Engineer: What is the target?

Analyst: L-threonylcarbamoyladenylate synthase from the Parcubacteria group, possibly just one domain of it. Every structure and binding outcome here is computed, not measured.

Engineer: The target sequence is: MEKTAVRILRHSGVGILPTDTIYGIVGSALSRKAVQRIYRLRRRNAKKPMIILVHGISDLEQFGVLLDKKIERKLREFWPGRTSIIFPCHAKKFSYLHRGTKTLAFRVPKPKKLRELLRVSGPLVAPSANREGMPPAKSIREARRYFGNKVDFYVDGGRIDRKPSSVLDFRGGKMKIIRK

The starting design, a helical minibinder of 72 residues, is: MSDDEEEALEVLTQILVRMAKAEDKEDFQYYVNQFKRFFKRMGKNLSEEERETLMRVFELLVLIRRKAFSSQ

Predicted starting complex, target first:
Amino acid sequence: MEKTAVRILRHSGVGILPTDTIYGIVGSALSRKAVQRIYRLRRRNAKKPMIILVHGISDLEQFGVLLDKKIERKLREFWPGRTSIIFPCHAKKFSYLHRGTKTLAFRVPKPKKLRELLRVSGPLVAPSANREGMPPAKSIREARRYFGNKVDFYVDGGRIDRKPSSVLDFRGGKMKIIRK
Amino acid sequence: MSDDEEEALEVLTQILVRMAKAEDKEDFQYYVNQFKRFFKRMGKNLSEEERETLMRVFELLVLIRRKAFSSQ
């Protein structure tokens, strides 16, 4: 099951994946095709970036984030964890991700199995598994009601009834709370 | 100059500045490793002359700054 999901994700597929916060509709953050497909399936506002799950802090560098030891130390206070953190991203090649805001939000998730999946799949966009304006799916049954056969896979993680990640902003070199 | 070439020069130059300004050996080594990673990924967007120039500056900084840290 995990190997099949990784194979699909590596080939620009999308699917439903349990996380430590919510069920996510996921696709490779490095695939414009997968990202655009998720915007359509979610009917998401095209100007709102999606949170990107990464395996580790160093993965931020592939998105042009310049780290240092102070920043890494600060990020380790939150990651692995349930906090998403916003960084500047000005590169035009990532416009399909930052959607004109020139920012990206990242999270190193808590579960070891999810981090190991991310190591092999690469970074994933992971908005909640619902259509815009609707409640996040708490189970595979609810996710199937939203997406049916329009996604390529479903991974069942049981019932998940937790709140979405907290969101902090790091653009000024200090952490600002955006969402508790 | 393309947008990709401009970005590569800006980012790699900023890392070289960080190497030049590093306050201690550990920060310096962090930026040395950072330069290598970014150069591997972004260097293809640069001209041969730009790549050679950046690498020469990098090597000079490694030589000078490591010697300076070792004398303390």
């Amino acid at each position: 099951m995990e190997k099949t999901a990784v194979r699909i994700l590596r080939h620009s597929g999308v699917g439903i994946l349990p996380t430590d916060t919510i069920y996510g509709i996921v696709g490779s953050a490095l695939s414009r095709k997968a990202v655009q497909r998720i915007y359509r399936l979610r009917r998401r506002n095209a100007k709102k970036p999606m949170i990107i799950l990464v395996h580790g802090i160093s993965d931020l560098e592939q998105f042009g984030v310049l780290l240092d030891k102070k920043i890494e130390r600060k990020l380790r206070e939150f990651w692995p964890g349930r906090t998403s953190i916003i960084f500047p991203c000005h590169a035009k090649k990532f416009s399909y991700l930052h959607r004109g805001t020139k920012t990206l939000a990242f999270r190193v998730p808590k579960p070891k199995k999810l981090r190991e999946l991310l190591r092999v799949s690469g970074p994933l966009v992971a908005p909640s598994a619902n259509r815009e304006g609707m409640p996040p799916a708490k189970s595979i049954r609810e996710a199937r009601r939203y997406f049916g056969n329009k996604v390529d896979f479903y991974v069942d993680g049981g019932r998940i009834d937790r709140k979405p990640s907290s969101v902090l902003d790091f653009r000024g070199g200090k952490m600002k709370i955006i969402r508790k | 100059m393309s947008d990709d070439e401009e970005e590569a020069l800006e980012v790699l130059t900023q890392i070289l500045v960080r190497m030049a300004k590093a306050e201690d050996k550990e920060d310096f080594q962090y930026y040395v490793n950072q330069f290598k990673r970014f150069f591997k990924r972004m260097g293809k967007n640069l001209s041969e002359e730009e790549r050679e120039t950046l690498m020469r500056v990098f090597e000079l900084l490694v030589l000078i700054r490591r010697k300076a840290f070792s004398s303390q």

Where does it sit?

Analyst: Its first two helices are modelled against a patch of helix and loop, including the target's Glu61 to Glu72 stretch and the loop around Lys92.

Engineer: Take Y31V/F38L. In the binder's helix 2, Tyr31 rests on target Asp68, and Phe38 on Glu61 and Leu66. Which binds more strongly, mutant or reference?

Analyst: The reference, here the starting design, is predicted to. The mutant has no reliable pose. Two smaller side chains may cover too little surface.

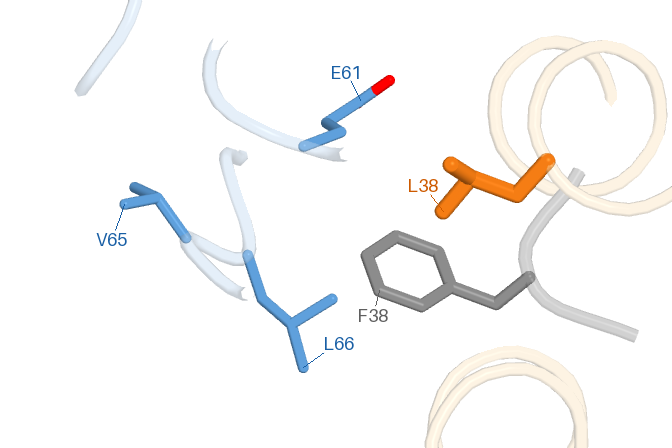
F38L near target Glu61, Val65 and Leu66, with the old side chain gray, the new one orange and target residues blue. Each close-up shows one of several predicted models, with close polar atoms joined by dashes; the description keeps to bonds found in a majority of the models.

Engineer: Any penalty from D3E/Y30I/R41N? Asp3, in helix 1, pairs with target Lys92. In helix 2, Tyr30 lies along target Leu67 to Lys69 and hydrogen-bonds to Glu72, while Arg41 bonds to Glu61's backbone.

Analyst: Yes, a predicted penalty, with no dependable pose. Isoleucine's side chain cannot hydrogen-bond and asparagine has less reach than arginine, so either could contribute.

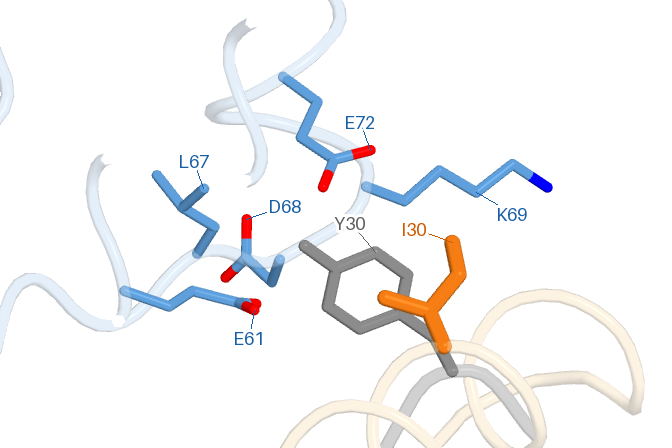
Y30I near target Leu67, Asp68, Lys69 and Glu72.

Engineer: Is the binder worse after E7F/Y30H/K40A? Glu7, in helix 1, grazes target Ala91 and Lys93, Tyr30 has that bond to Glu72, and Lys40 makes no steady contact.

Analyst: No, it is predicted to bind far better and becomes the reference. Phe7 packs against target Gln62, Phe63, Gly64, Ala91, Lys93 and Phe94. His30 trades the Glu72 bond for one to target Leu67's backbone, and Ala40 stays uninvolved. Binder Asp4 gains a salt bridge to Lys93 and Val11 reaches Leu66, though some other contacts go. Phe7 plausibly fills a partly hydrophobic hollow, but its share isn't isolated.

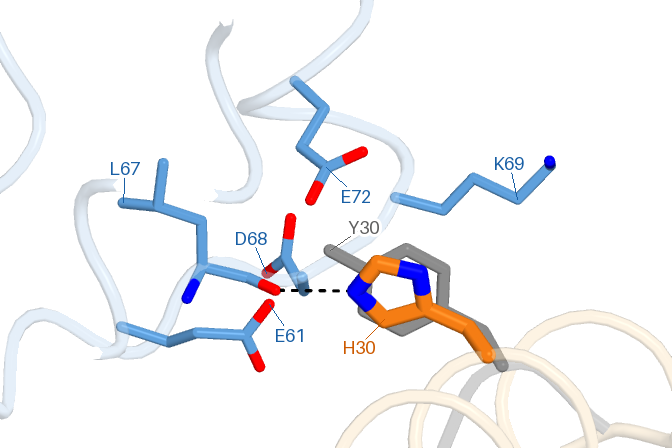
Y30H near target Leu67, Asp68, Lys69 and Glu72.

Engineer: Is D3E/E26N/D27E an improvement? Asp3 now rests on target Lys92 and Lys93. In helix 2, Glu26 pairs with target Lys69, which Asp27 skims.

Analyst: No, predicted binding is about the same, so the reference stays. Glu3 keeps both lysines and adds a salt bridge to target Arg32. Asn26 only brushes Lys69, and Glu27 loses touch. These charge pairs may offset each other, or matter little.

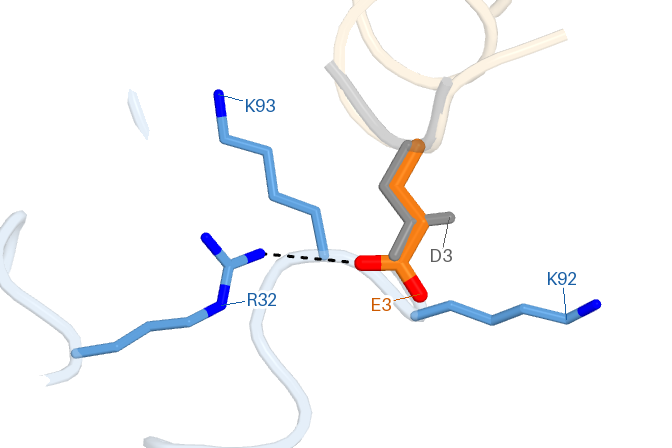
D3E near target Arg32, Lys92 and Lys93.

Engineer: Does D4N/F7Y/R37K raise, lower or preserve binding? Asp4 pairs with target Lys93, Phe7 occupies the hollow, and Arg37, in helix 2, pairs with target Glu61.

Analyst: It lowers predicted binding sharply. Asn4 makes only a hydrogen bond to Lys93. Tyr7 bonds to the backbone of Gln62 and Gly64 but no longer packs against Phe63, while Lys37 keeps the salt bridge. The lost charge or a poorly accommodated hydroxyl could be responsible.

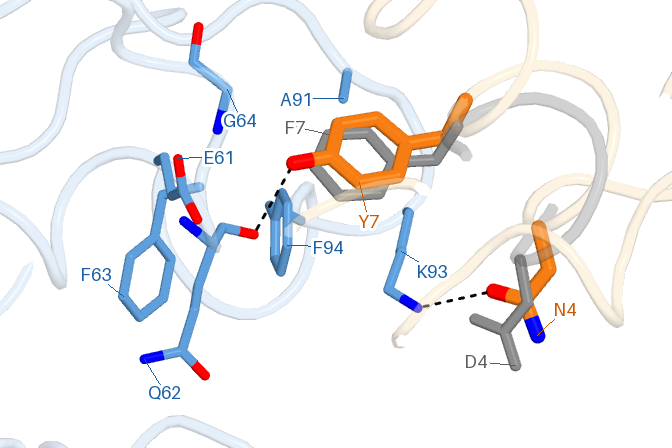
F7Y and D4N near target Phe63, Gly64, Lys93 and Phe94.

Engineer: Rank R18M/H30E against the reference. Arg18, in helix 1, packs against target Leu66 and bonds to its backbone; His30 bonds to Leu67's backbone.

Analyst: The reference is predicted to be far stronger, and the mutant's placement is uncertain. Methionine cannot donate arginine's hydrogen bond, and glutamate may be repelled by target Asp68 and Glu72.

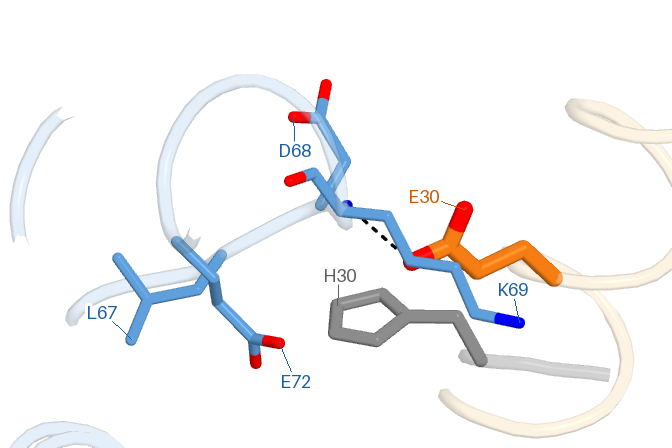
H30E near target Leu67, Asp68, Lys69 and Glu72.

Engineer: Any cost to R37K/F38I/R41Y? Arg37 and Phe38 meet target Glu61, and Arg41 now packs against and hydrogen-bonds to Gln62.

Analyst: Yes, a predicted cost. Lys37 and Ile38 keep their Glu61 contacts, but Tyr41 scarcely reaches Gln62. That loss is the visible suspect, though the other two may fit less well.

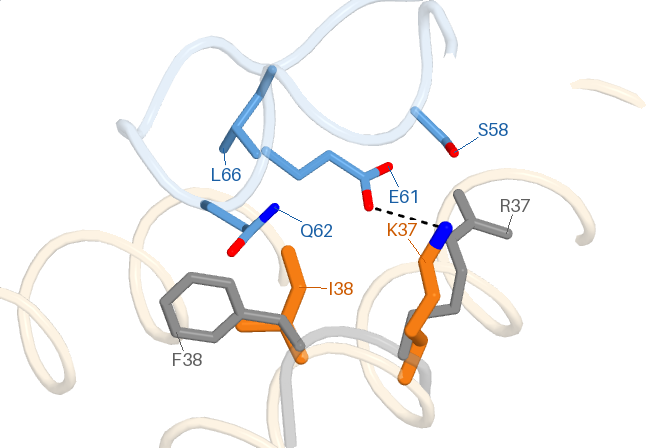
R37K and F38I near target Ser58, Glu61, Gln62 and Leu66.

Engineer: Is binding worse after I15W/F38K? Ile15, in helix 1, sits against target Leu66, and Phe38 against Glu61.

Analyst: Yes, far worse in the prediction, with no trustworthy pose. Tryptophan may crowd Leu66, and any attraction between lysine and Glu61 apparently cannot rescue the mutant.

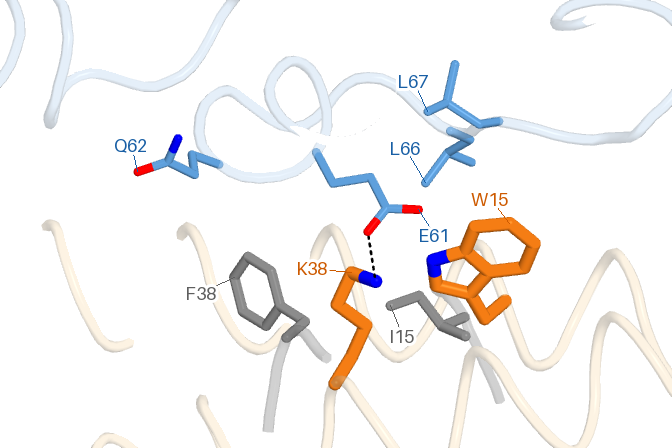
I15W and F38K near target Glu61, Gln62, Leu66 and Leu67.

Engineer: Does R18I/E26I/Y31M improve binding? Arg18 holds target Leu66's backbone, Glu26 pairs with Lys69, and Tyr31 covers Asp68.

Analyst: No, it is a large predicted regression. Ile18 hardly meets Leu66, while Ile26 and Met31 make no lasting contact. This polar stretch seems to offer these hydrophobic replacements little to grip.

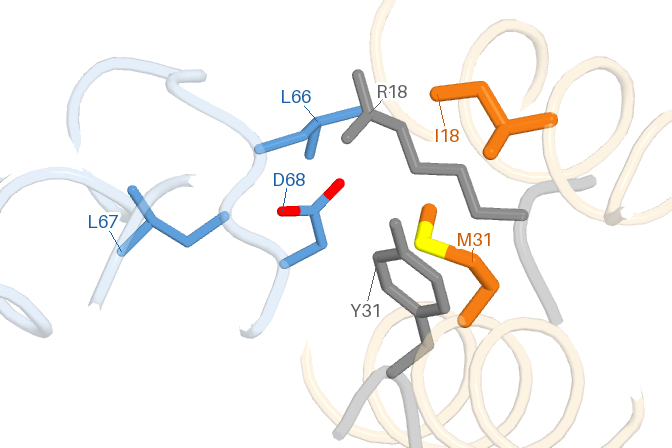
R18I and Y31M near target Leu66, Leu67 and Asp68.

Engineer: Which way does F7V/D27R move binding? Phe7 fills the hollow by target Phe63 and Phe94, and Asp27 skims Lys69.

Analyst: Far down, by prediction, and the pose is unresolved. Valine is probably too small for the hollow, and arginine may be unwelcome near Lys69.

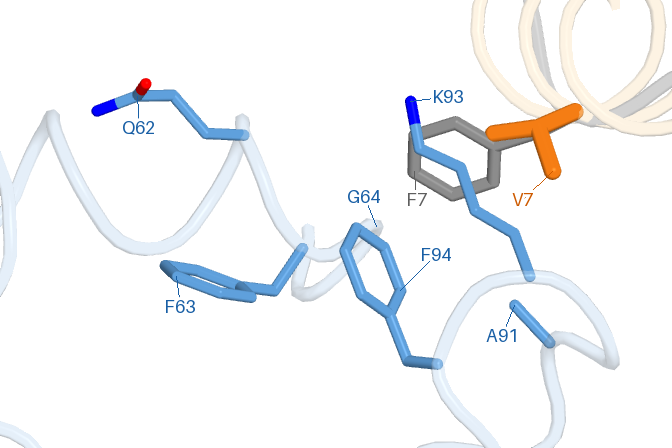
F7V near target Phe63, Ala91, Lys93 and Phe94, with the mutant laid onto the reference's pose.

Engineer: Which is stronger, E26Y/Q34V/R41Y or the reference? Glu26 pairs with target Lys69, Gln34 in helix 2 packs against Glu61 and Leu66, and Arg41 bonds to Gln62.

Analyst: The reference, by a wide predicted margin. Tyr26 and Val34 lose contact, and Tyr41 again just grazes Gln62. Binder Val11 and Arg18 also lose contacts with Leu66, suggesting that the middle of the interface loosens.

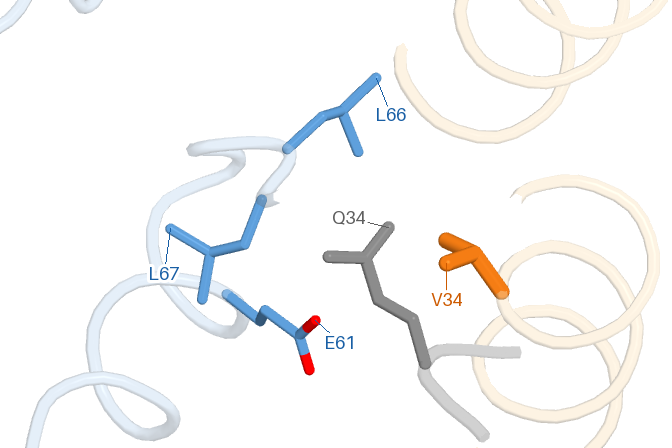
Q34V near target Glu61, Leu66 and Leu67.

Engineer: Any penalty from R41F/K67A? Arg41 bonds to target Gln62, and the binder's Lys67, in helix 3, has no steady contact.

Analyst: None; it's a predicted bonus, and this is the new reference. Phe41 packs against target Gln62 and Leu30, and binder Met42 reaches Lys93. Ala67 stays clear, making Phe41 the likelier contributor. Its ring may suit Leu30 where tyrosine's hydroxyl would not, though the tyrosine mutants carry other changes.

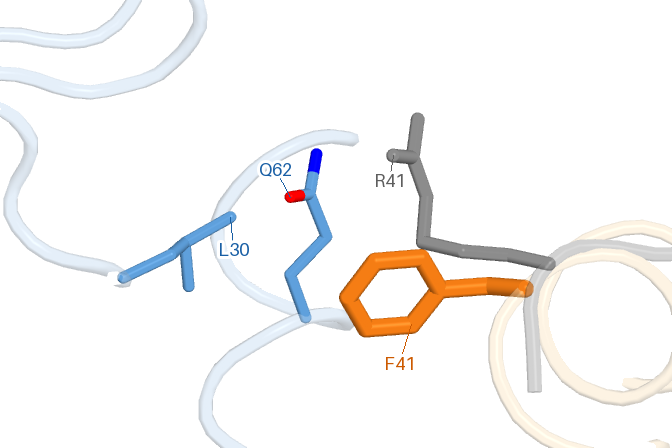
R41F near target Leu30 and Gln62.

Engineer: Is it a worse binder after D4S/E6R? Asp4 pairs with target Lys93; Glu6, also in helix 1, has no steady partner.

Analyst: Yes, it is predicted to be much worse. Ser4 barely reaches Lys93, and Arg6 finds no partner. Both mutations make this end of the binder more positive, probably a poor match for the lysine-rich loop.

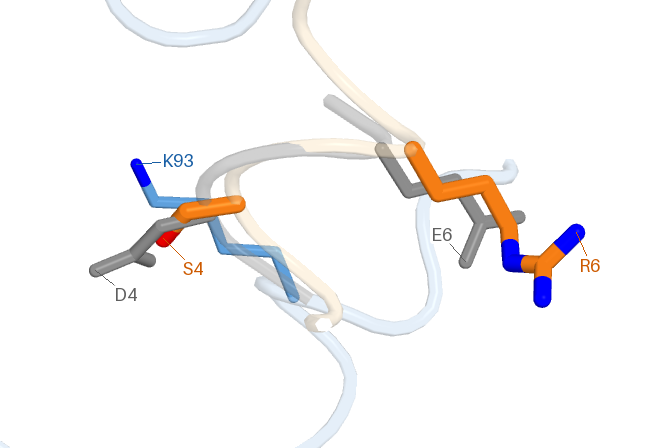
D4S and E6R near target Lys93.

Engineer: Is F7D/H30W an improvement? Phe7 is in the target's hollow, and His30 bonds to target Leu67's backbone beside Asp68, Lys69 and Glu72.

Analyst: No, a large predicted regression, without a credible pose. Burying aspartate's charge is likely costly, and tryptophan may not reproduce histidine's bonding geometry.

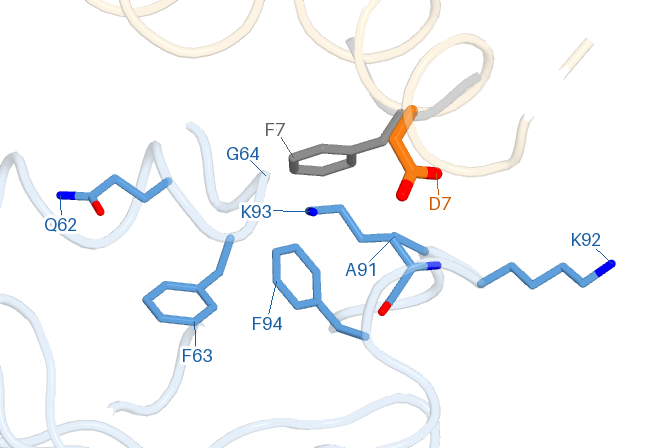
F7D near target Phe63, Ala91, Lys93 and Phe94, with the mutant laid onto the reference's pose.

Engineer: Does L12N/M42S/N45W raise, lower or preserve binding? Met42, in helix 2, touches target Lys93. Leu12 in helix 1 and Asn45 in helix 2 make no steady contact.

Analyst: It raises predicted binding and becomes the reference. Trp45 now packs against Lys93, while Asn12 and Ser42 stay off the target. Binder Gln34 picks up Leu66 and Arg37 reaches Ser58. Tryptophan's broad ring may cover lysine's long side chain well, though the three mutations aren't separated.

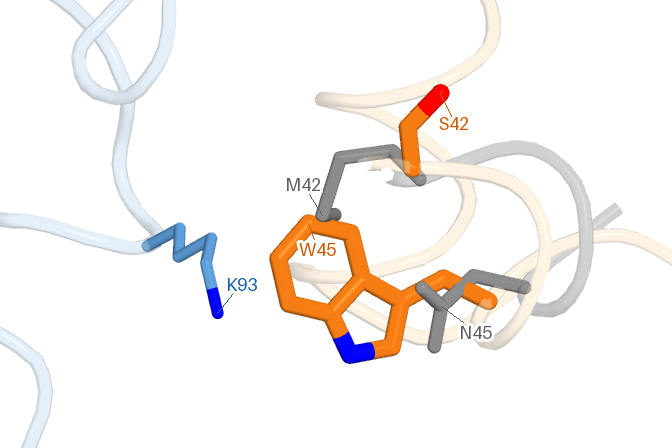
M42S and N45W near target Lys93.

Engineer: Rank Y31R/Q34M against the reference. Tyr31 covers target Asp68. Gln34 packs against Leu66 and hydrogen-bonds to Glu61 and Leu67's backbone.

Analyst: The reference is predicted to bind far more strongly. The mutant adopts a different pose, with Arg31 bonding to target Ser58 and Met34 against Asp59 and Gln62. Glutamine's hydrogen bonds may help hold the binder in register.

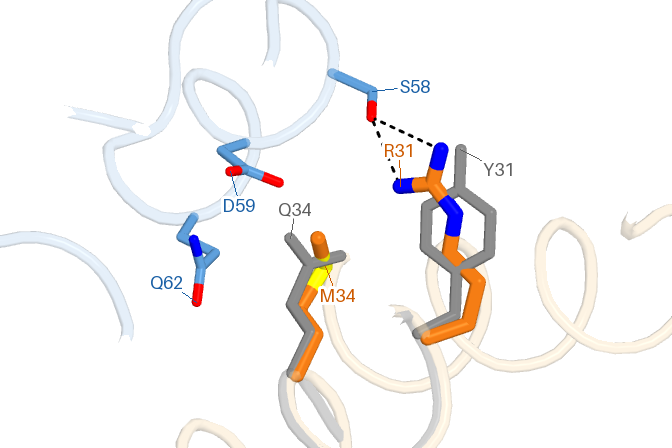
Q34M and Y31R near target Ser58, Asp59 and Gln62, with the old binder laid onto the new pose.

Engineer: Any penalty from I15Y/R37N? Ile15 meets target Leu66, while Arg37 touches Ser58 and pairs with Glu61.

Analyst: Yes, a large predicted one. Tyr15 keeps Leu66 and bonds to Glu61, but Asn37 loses the salt bridge. Binder Val11 loses Leu66, and Arg18 and Gln34 each lose a hydrogen bond, perhaps because the bulky ring displaces them.

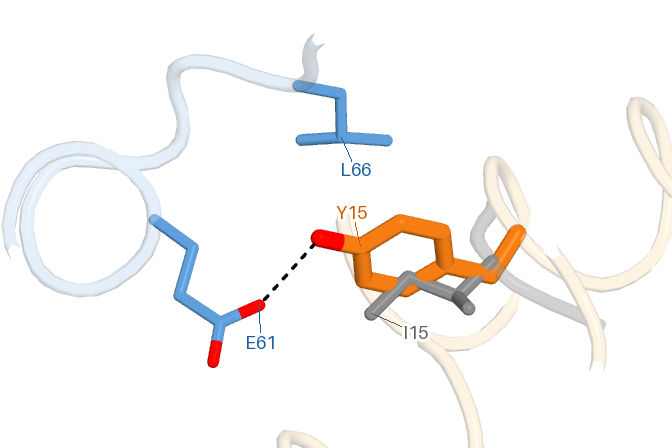
I15Y near target Glu61 and Leu66.

Engineer: Is binding worse after F7H/F38N/W45F? Phe7 fills the hollow, Phe38 rests on target Glu61, and Trp45 on Lys93.

Analyst: Yes, predicted binding is far worse. His7 bonds to target Gln62's backbone and Asn38 to Glu61, but Phe45 only brushes Lys93 and binder Phe41 loses target Leu30. The new hydrogen bonds apparently don't repay the lost hydrophobic packing.

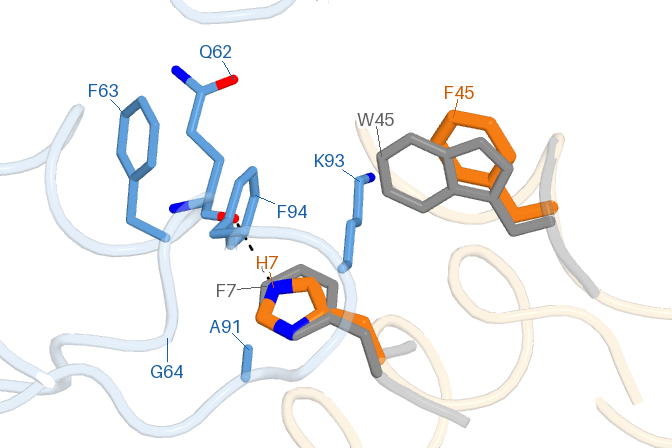
F7H and W45F near target Phe63, Ala91, Lys93 and Phe94.

Engineer: Which design is best overall?

Analyst: The one combining E7F/Y30H/K40A, R41F/K67A and L12N/M42S/N45W. It is predicted to bind far better than the start, with a confidently modelled interface. Its sequence is: MSDDEEFALEVNTQILVRMAKAEDKEDFQHYVNQFKRFFAFSGKWLSEEERETLMRVFELLVLIRRAAFSSQ

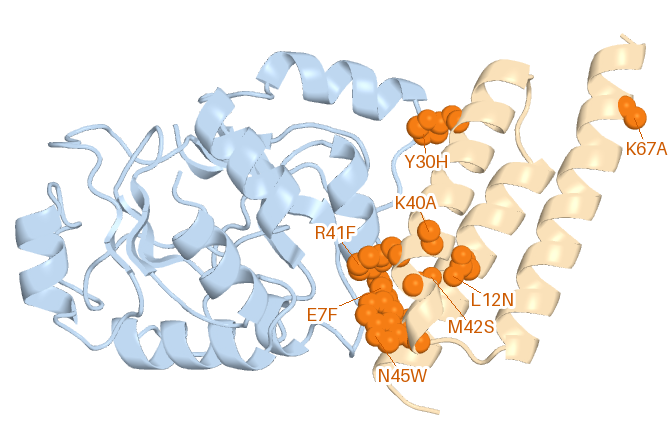
The final complex, with the target pale blue, the binder pale orange and side chains that differ from the start as orange spheres.

Engineer: What does this target want from a binder?

Analyst: The predictions favor three aromatic anchors: Phe7 in the hollow by target Phe63 and Phe94, Phe41 against Leu30 and Gln62, and Trp45 on Lys93. Compact hydrophobics, Val11 and Ile15, suit target Leu66, while binder Arg18, His30 and Gln34 hydrogen-bond to the backbone of Leu66 and Leu67. Binder Asp4 and Arg37 complement Lys93 and Glu61, and the rings of Tyr31 and Phe38 cover Asp68 and Glu61. Binder positions 3, 26 and 27 tolerate conservative changes made together.

Every mutant combines mutations, so individual roles remain inferences. Still, the predictions argue against smaller or more polar residues at binder position 7, large rings at 15, tyrosine at 41, added positive charge facing the lysine-rich loop, and hydrophobic replacements for the backbone-bonding side chains.